# Fitting a Minibinder to a Charged, Grooved Surface on Actinorhodin Polyketide Dimerase

The target is actinorhodin polyketide dimerase, and the binder is a minibinder of 81 residues. The site poses a mixed chemical problem. Arginines crowd much of it, acidic side chains sit among them, and small greasy patches lie between the charges, next to stretches of exposed backbone. A binder has to satisfy charge, hydrogen bonding and hydrophobic contact all at once. Both the structures and the outcomes below are computed, not measured: they are plausible predictions from a structural model, and no experiment has checked them.

Target sequence: MSLDSRTFRKALGSFASGVTVITAIDPRVGQPVGVTVSAFSSLSLDPPLVLFCLGRTGSCVSGIEAAGRFAVNILADDQREISGRFAGPVEDRWRGLDWVALSGGSPGLPGALTVLECTLTRTVEGGDHLIFIGEVETIQSREGARPLIYQCGAYLDLPATTP

Starting binder sequence: GKDMEFDDFADAVIDLLDELKDEGYIVNYKKSPGTPDFPAASLYLYVYDPEDGKTRFSLHVNENDDYDYDEVEEQIREAVQ

Structure prediction before any mutation:
């Protein structure tokens, strides 16, 4: 008996998370690719590793693998539009969007809370998804920014902070 | 509130968008059934200006939102004028 998909997805949604956009330059066509991901985790301090997961048939999988490098753009609380953009149709993701080339060439998204530029070190199979493991080479953080939070199918507002 | 299941709502909106695309309007969309990563079923849609390619209207709606087909249809038809 297989676990009901809707029940499983709902249960997973109870785990609050940040939101990232994974970005890379597909070297086969010289164009940026990107996808919104909340299945992101720290992995190791030495070497400094992170991971994220994508469905096997995801539109960005082959481009990220070909690039061998990517950026993790951890989104700020004012970037809900960016989150939706990189979850939507592939054709629309980069339309009219400003981005900067990071030191290793991966696209950085202005306004992100934190940007990690990484070298892809491994891809691991996990059922209908792939785990991408990357070694972090550079870090940029926006001072004073607060994270975009996602839980139970909704973006959450963080409470105000008082000095 | 909502008076239809999200899947039926999304399919009706997609049918409208496909009809508009066939008429020559510049629209795009994506339907997501939900993933471990983003568990709510979702619909993303865009209507573009044919002259400069800028977005005239966009909507990201999921099964947990208070969605209404008549409201979305009106917004789309206004955007394609």
């Amino acid at each position: 008996m297989s676990l009901d998909s809707r029940t499983f997805r709902k249960a997973l949604g109870s785990f609050a998370s940040g939101v990232t956009v994974i970005t890379a330059i597909d070297p086969r066509v010289g164009q940026p690719v990107g996808v919104t991901v909340s299945a992101f985790s720290s992995l190791s301090l030495d070497p400094p590793l992170v991971l994220f997961c994508l469905g096997r048939t995801g539109s960005c999988v082959s481009g990220i693998e070909a690039a061998g490098r990517f950026a993790v753009n951890i989104l700020a609380d004012d970037q809900r539009e960016i989150s939706g953009r990189f979850a939507g149709p592939v054709e629309d993701r980069w339309r009219g969007l400003d981005w900067v080339a990071l030191s290793g060439g991966s696209p950085g998204l202005p306004g992100a809370l934190t940007v990690l530029e990484c070298t892809l070190t491994r891809t691991v199979e996990g059922g209908d998804h792939l785990i991408f493991i990357g070694e972090v080479e550079t870090i940029q953080s926006r001072e004073g920014a607060r994270p975009l939070i996602y839980q139970c199918g909704a973006y959450l507002d963080l409470p105000a902070t008082t000095p | 509130g909502k008076d239809m299941e999200f899947d039926d709502f999304a399919d009706a909106v997609i049918d409208l968008l496909d009809e508009l695309k066939d008429e020559g309007y510049i629209v795009n969309y994506k339907k997501s059934p939900g993933t471990p990563d983003f568990p709510a079923a979702s619909l993303y849609l865009y209507v573009y200006d044919p002259e400069d390619g800028k977005t005239r209207f966009s909507l990201h709606v999921n099964e947990n939102d208070d969605y209404d087909y008549d409201e979305v249809e009106e917004q789309i038809r206004e955007a394609v004028q």

Each variant below is compared with the parent sequence, meaning the best design up to that point. In the starting model, strands 1 and 2 of the binder lie along the target's helical segment around G84 to D92, while the binder's loop from P36 to P39 reaches the target's V37, S38 and Y150.

## The binder loop near the target's R6 and R9

The first substitution is P33S, in the loop after strand 1. Binding by the P33S variant is predicted to resemble that of the parent sequence. P33 only grazes the target's R9, whereas S33 makes a hydrogen bond to R9 through its own backbone. Nearby, the binder's D37 gives up its contact with the target's V37 and one hydrogen bond to S38. The gain and the losses may roughly cancel. The starting design remains the parent.

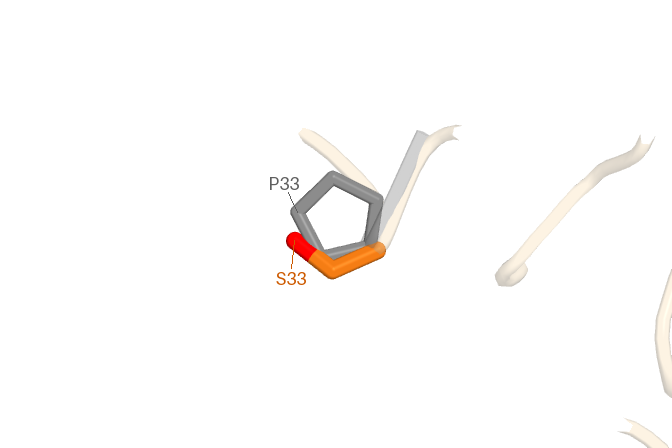
Close-up of P33S, with the old side chain in gray and the new one in orange; no target residue (blue) is close enough to be drawn. Throughout, dashed lines are the polar contacts of just the one model drawn; only those that persist from model to model count as bonds in the text.

Farther along the same loop sits A41, and the next variant is A41P. A41P vs. the parent sequence: predicted to be stronger. A41 has only a light contact with the target's R9, and P41 touches R6 and R9 just as lightly. D37 loses the same two contacts as in the P33S variant, so the listed contacts do not explain the gain. A41P is carried forward into the parent.

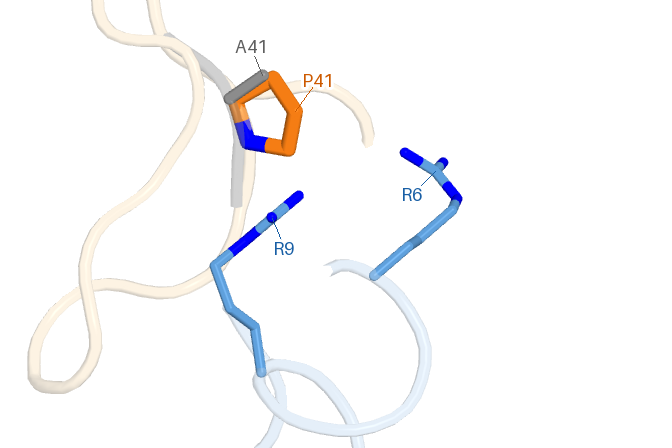
Close-up of A41P beside the target's R6 and R9.

## Strand 1 at A87 and the loop at C152

This variant joins K30Y, in strand 1, to N64D, in the loop after strand 3. I'd call K30Y/N64D a clear loser for binding the target, as far as the model can predict. In the parent, the K30 side chain hydrogen-bonds to the backbone of the target's A87 and rests against G88 and P89, despite having the like-charged R93 close by. The N64 side chain hydrogen-bonds to the backbone of C152. The model cannot place either replacement reliably. Tyrosine lacks lysine's charge and is much bulkier in its ring, which may suit this spot poorly, but the pair does not show which substitution does the harm. The parent sequence is unchanged.

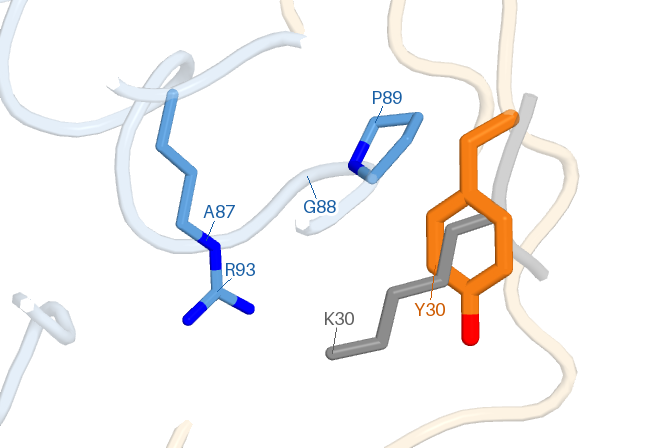
Close-up of K30Y near the target's A87, G88, P89 and R93.

## Strand 3 and the loop at position 36

H60 lies in strand 3, against E81 and G84 on a target helix. The substitution is H60Y. In the event of H60Y, affinity for the target will probably decrease. Y60 turns to the target's Y155 and leaves E81 and G84. The binder's Y46 gains side-chain hydrogen bonds to the backbone of G84 and R85 but loses its contact with D92. The new tyrosine contact perhaps does not repay what is given up on the helix. H60 stays in the parent for now.

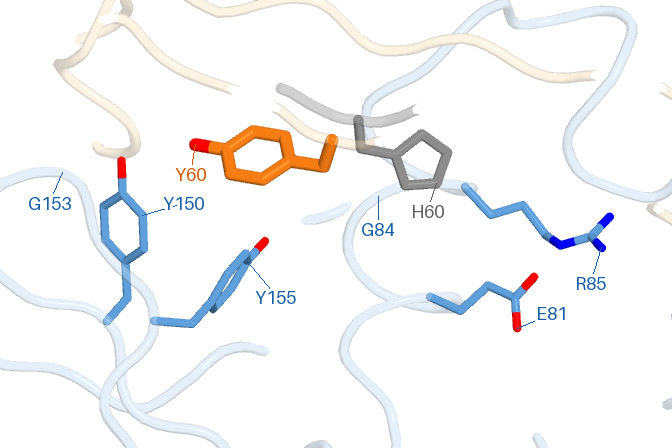
Close-up of H60Y near the target's E81, G84, R85, Y150, G153 and Y155.

The same substitution returns with a partner in the P36V/H60Y variant. The model predicts that P36V/H60Y renders the binder neither more nor less potent at binding the target. P36 rests on the target's H129, and V36 keeps that contact while adding L12. Y60 now only skims Y150 and Y155. D37 gains a hydrogen bond to S38, and Y46 gains one to the backbone of G84, but P39 loses Y150 and Y46 loses D92. Because H60Y alone is predicted to be worse, P36V appears to offset its cost, plausibly through hydrophobic contact between valine and L12. The parent does not change.

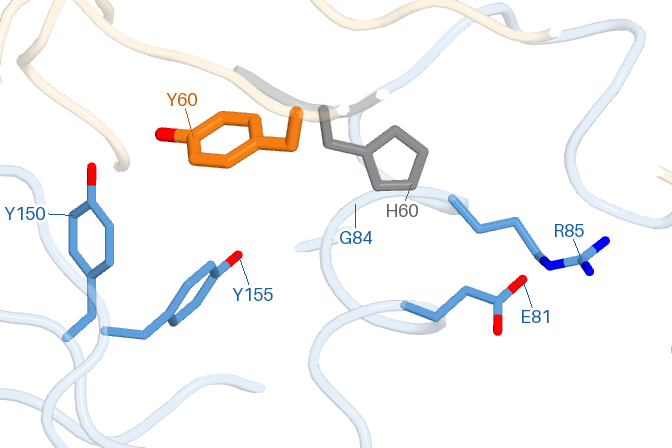
Close-up of H60Y in the P36V/H60Y variant, near the target's E81, G84, R85, Y150 and Y155.

A third member joins the set to make S32A/P36V/H60Y, with position 32 in strand 1. Binding by the S32A/P36V/H60Y variant is predicted to surpass that of the parent sequence. V36 again meets L12 and H129, and Y60 settles against Y155. D37 gains contact with V37 and a hydrogen bond to S38, while Y46 gains a hydrogen bond to the backbone of G84 and loses D92. S32A is the only difference from the previous variant, so it seems to tip the balance in this setting. Yet neither serine nor alanine holds a steady contact with the target, and the contacts leave its benefit unexplained. All three substitutions join A41P in the parent.

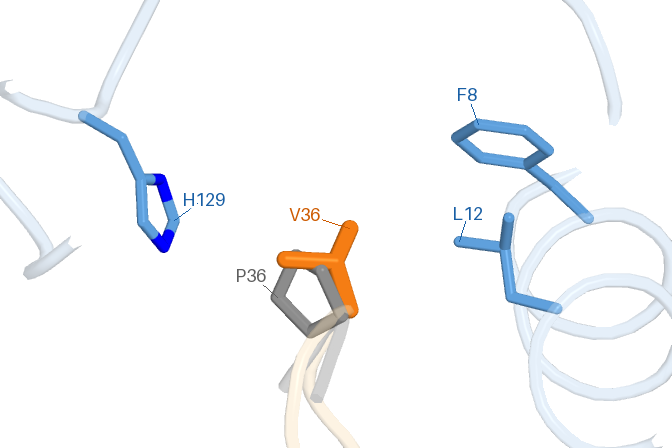
Close-up of P36V near the target's F8, L12 and H129.

## The F38 and D37 loop, and the neighboring strands

F38 sits in the binder's loop, where its ring meets the target's T36, V37, S38 and Y150. The substitution is F38G. F38G vs. the parent sequence: predicted to be far weaker. Glycine has no side chain to fill the space of the ring, and the model finds no trustworthy placement for it. Loss of that broad hydrophobic contact is the likely reason. F38 remains.

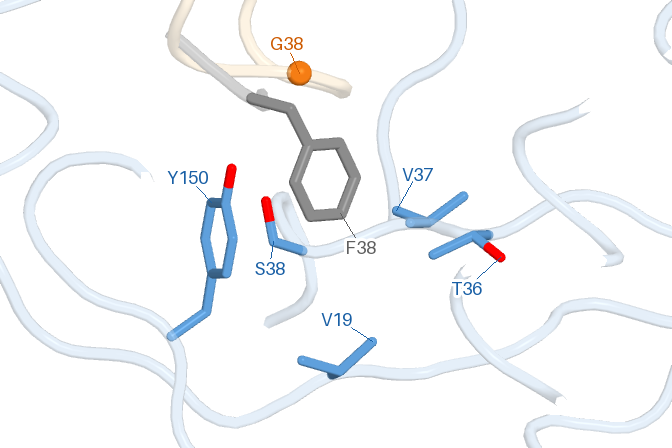
Close-up of F38G near the target's V19, T36, V37, S38 and Y150.

The next variant, I26H/Y60W/N64Q, spreads its changes over strand 1, strand 3 and the loop that follows. I'd call I26H/Y60W/N64Q neutral for binding the target, again as a prediction. I26 has a faint contact with the target's R95, and H26 has no steady one. W60 leaves Y155 and lies against R80, E81 and G84. Both N64 and Q64 make only light contact with C152 and G153. Elsewhere, P39 loses Y150. Gains and losses may balance, but the three substitutions cannot be judged separately. None is carried forward.

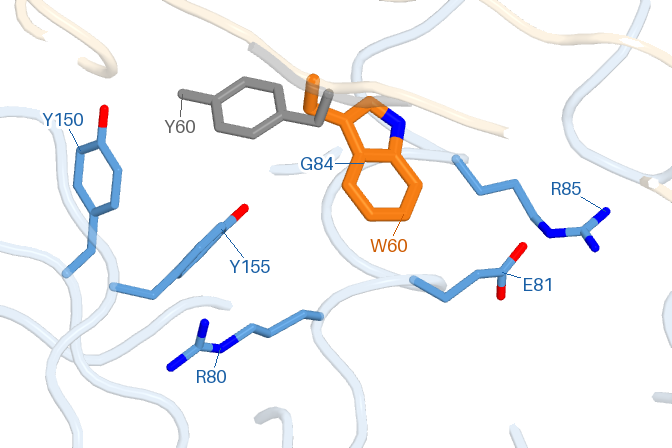
Close-up of Y60W near the target's R80, E81, G84, R85, Y150 and Y155.

D37 precedes F38 in the loop, and the substitution here is D37W. In the event of D37W, affinity for the target will probably decrease by a large margin. D37 is densely connected: its side chain hydrogen-bonds to the backbone of the target's S38 and A39, its own backbone hydrogen-bonds to S38, and it also touches V37. Tryptophan is far larger and carries no charge, so it is a poor stand-in for a compact acid, and the model cannot position it with confidence. D37 stays.

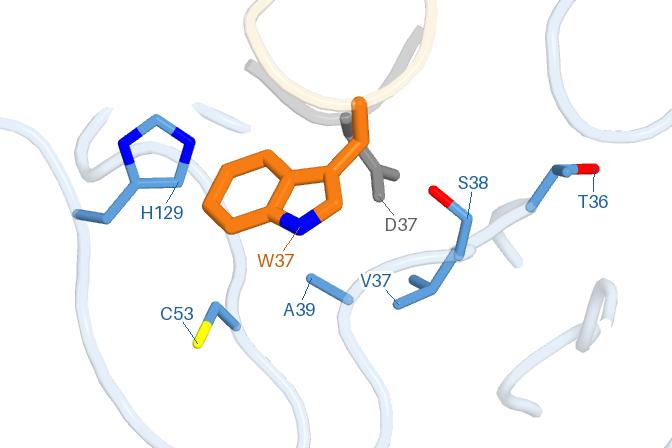
Close-up of D37W near the target's T36, V37, S38, A39, C53 and H129.

## Strand 3 opposite the target's E81

Two neighbors in strand 3 change together in F57Y/S58K. The model predicts that F57Y/S58K renders the binder more potent at binding the target. S58 has no steady contact, whereas K58 forms a salt bridge with the target's E81, although the like-charged R85 is close. Y60 swings from Y155 to E81, adding a hydrogen bond there. Y46 regains D92 but loses its hydrogen bonds to the backbone of G84 and R85. Opposite charges at K58 and E81 offer a likely reason for the gain. Position 57 has no steady contact before or after, and its share remains unknown. Both substitutions enter the parent.

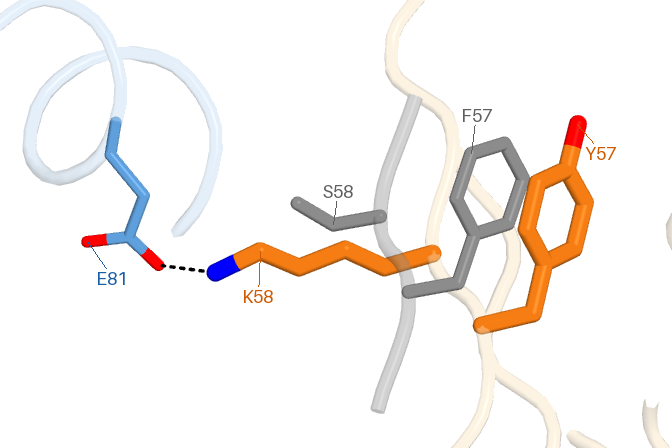
Close-up of F57Y/S58K near the target's E81.

The following variant is F38G/K58S/Y60D, which touches the loop and strand 3 together. Binding by the F38G/K58S/Y60D variant is predicted to trail far behind that of the parent sequence. G38 keeps only slight contact with the target's S38 and Y150. S58 has no salt bridge to E81, and D60 merely brushes R80, G84 and Y155. D37 also loses V37 and side-chain hydrogen bonds at S38, though P41 gains contact with R9. F38G alone is already predicted to be very costly, so the loss of the ring may account for much of this result; the shares of K58S and Y60D are not isolated. The parent keeps F38, K58 and Y60.

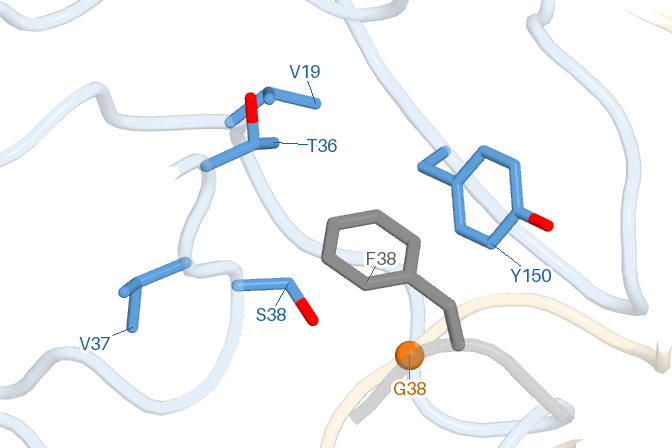
Close-up of F38G in the F38G/K58S/Y60D variant, near the target's V19, T36, V37, S38 and Y150.

## Strand 2 along the target helix

Y44, in strand 2, lies across the target's G84, A87 and G88. The substitution is Y44T. Y44T vs. the parent sequence: predicted to be weaker. T44 reaches G88 and P89 but no longer G84 or A87. Y60 also shifts, trading its contacts with E81 and R85 for Y155, while A40 gains G153. Threonine is smaller and has no ring, so it probably covers this surface less well. Y44 is retained.

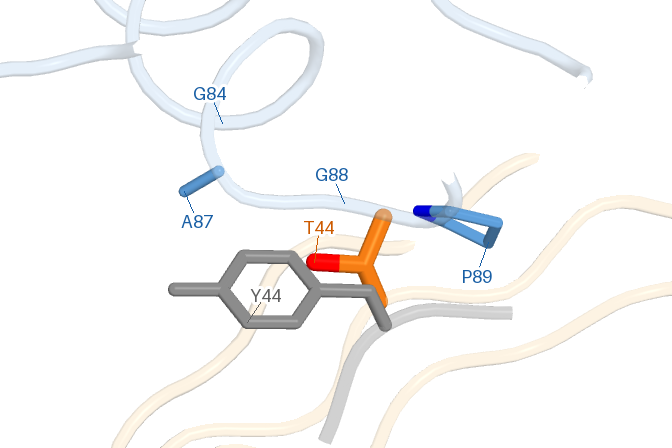
Close-up of Y44T near the target's G84, A87, G88 and P89.

A broader change follows in F38L/Y44L/Y46F. I'd call F38L/Y44L/Y46F a strong loser for binding the target, on the model's prediction. In the parent, F38 meets T36, V37, S38 and Y150, Y44 covers G84, A87 and G88, and Y46 touches P89 and D92. None of the three replacements has a dependable position in the model. Two aromatic rings are gone, and Y46F removes a polar hydroxyl, any of which could contribute. The variant cannot divide the blame. The parent stands.

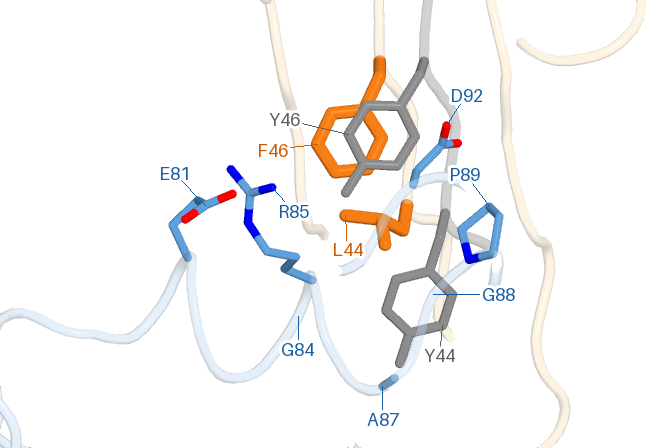
Close-up of Y44L and Y46F near the target's E81, G84, R85, A87, G88, P89 and D92.

## Loop positions 37 and 53

A subtler change at position 37 is D37N, which keeps the size of the side chain but removes its charge. In the event of D37N, affinity for the target will probably decrease. N37 retains the hydrogen bonds to the backbone of the target's S38 and A39 and adds one to the backbone of the target's C53. It loses contact with A39, however, and the neighboring V36 and F38 lose L12 and V37 respectively. The negative charge therefore seems to matter here, beyond hydrogen bonding alone. D37 is kept.

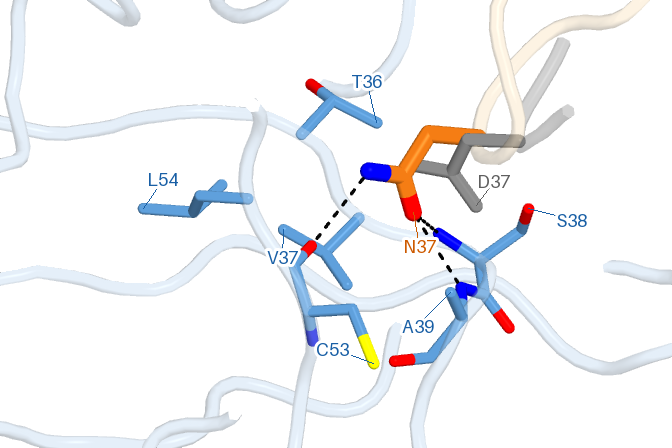
Close-up of D37N near the target's T36, V37, S38, A39, C53 and L54.

The binder's own position 53 lies in the loop between strands 2 and 3, and the substitution is G53W. The model predicts that G53W renders the binder more potent at binding the target. G53 offers only a backbone hydrogen bond to the target's R95. W53 replaces it with side-chain contact against R95, and the binder's Y48 gains a hydrogen bond to the same arginine. A large aromatic ring beside a positive charge is a favorable pairing, which probably helps. G53W is carried forward.

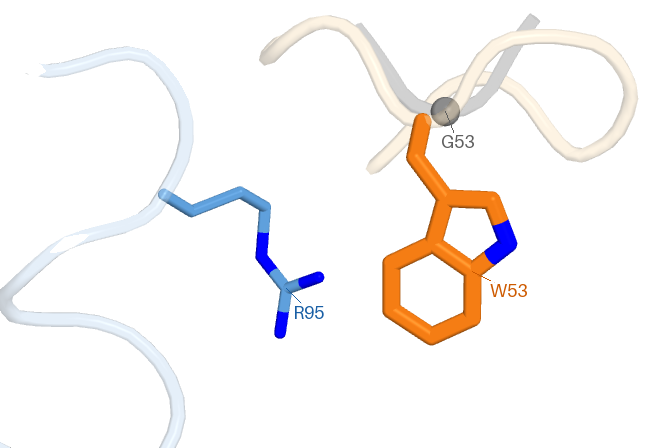
Close-up of G53W near the target's R95.

The best design overall is therefore the one holding S32A, P36V, A41P, G53W, F57Y, S58K and H60Y. It is predicted to bind far better than the starting design, with a confidently modelled interface.

Final binder sequence: GKDMEFDDFADAVIDLLDELKDEGYIVNYKKAPGTVDFPAPSLYLYVYDPEDWKTRYKLYVNENDDYDYDEVEEQIREAVQ

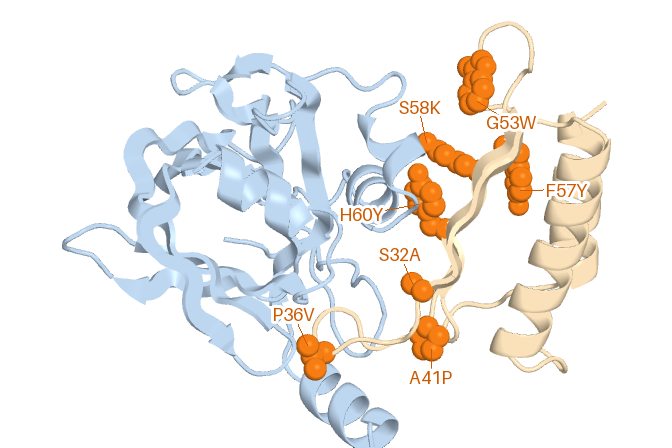
The whole final complex, with the target in pale blue, the binder in pale orange, and the side chains that differ from the start as orange spheres.

## What this target wants from a binder

The predictions favor a binder anchored by its loop at positions 37 and 38. Position 37 wants a compact acid: both the neutral lookalike and the bulky aromatic are predicted to weaken binding. Position 38 wants a large aromatic ring against V37 and Y150; glycine is predicted to be very costly, and leucine appears only in a poor combination. At position 36, valine looks useful beside L12.

Along the helix, position 44 favors tyrosine over the smaller threonine. Y46 and K30 are best left alone, though their replacements were modelled only alongside others. Opposite E81, a lysine at position 58 looks well matched, with the caveat that it arrived with F57Y. Position 60 depends on its surroundings: tyrosine is predicted to hurt alone, yet it serves well in the final design. Near R95, a broad aromatic at position 53 is favored.

What to avoid, then, is shrinking the aromatic contacts, neutralizing the acid at position 37, or forcing bulk into its place. The benefits of A41P and S32A are predicted but not explained by contacts, so they are weaker guides for other designs.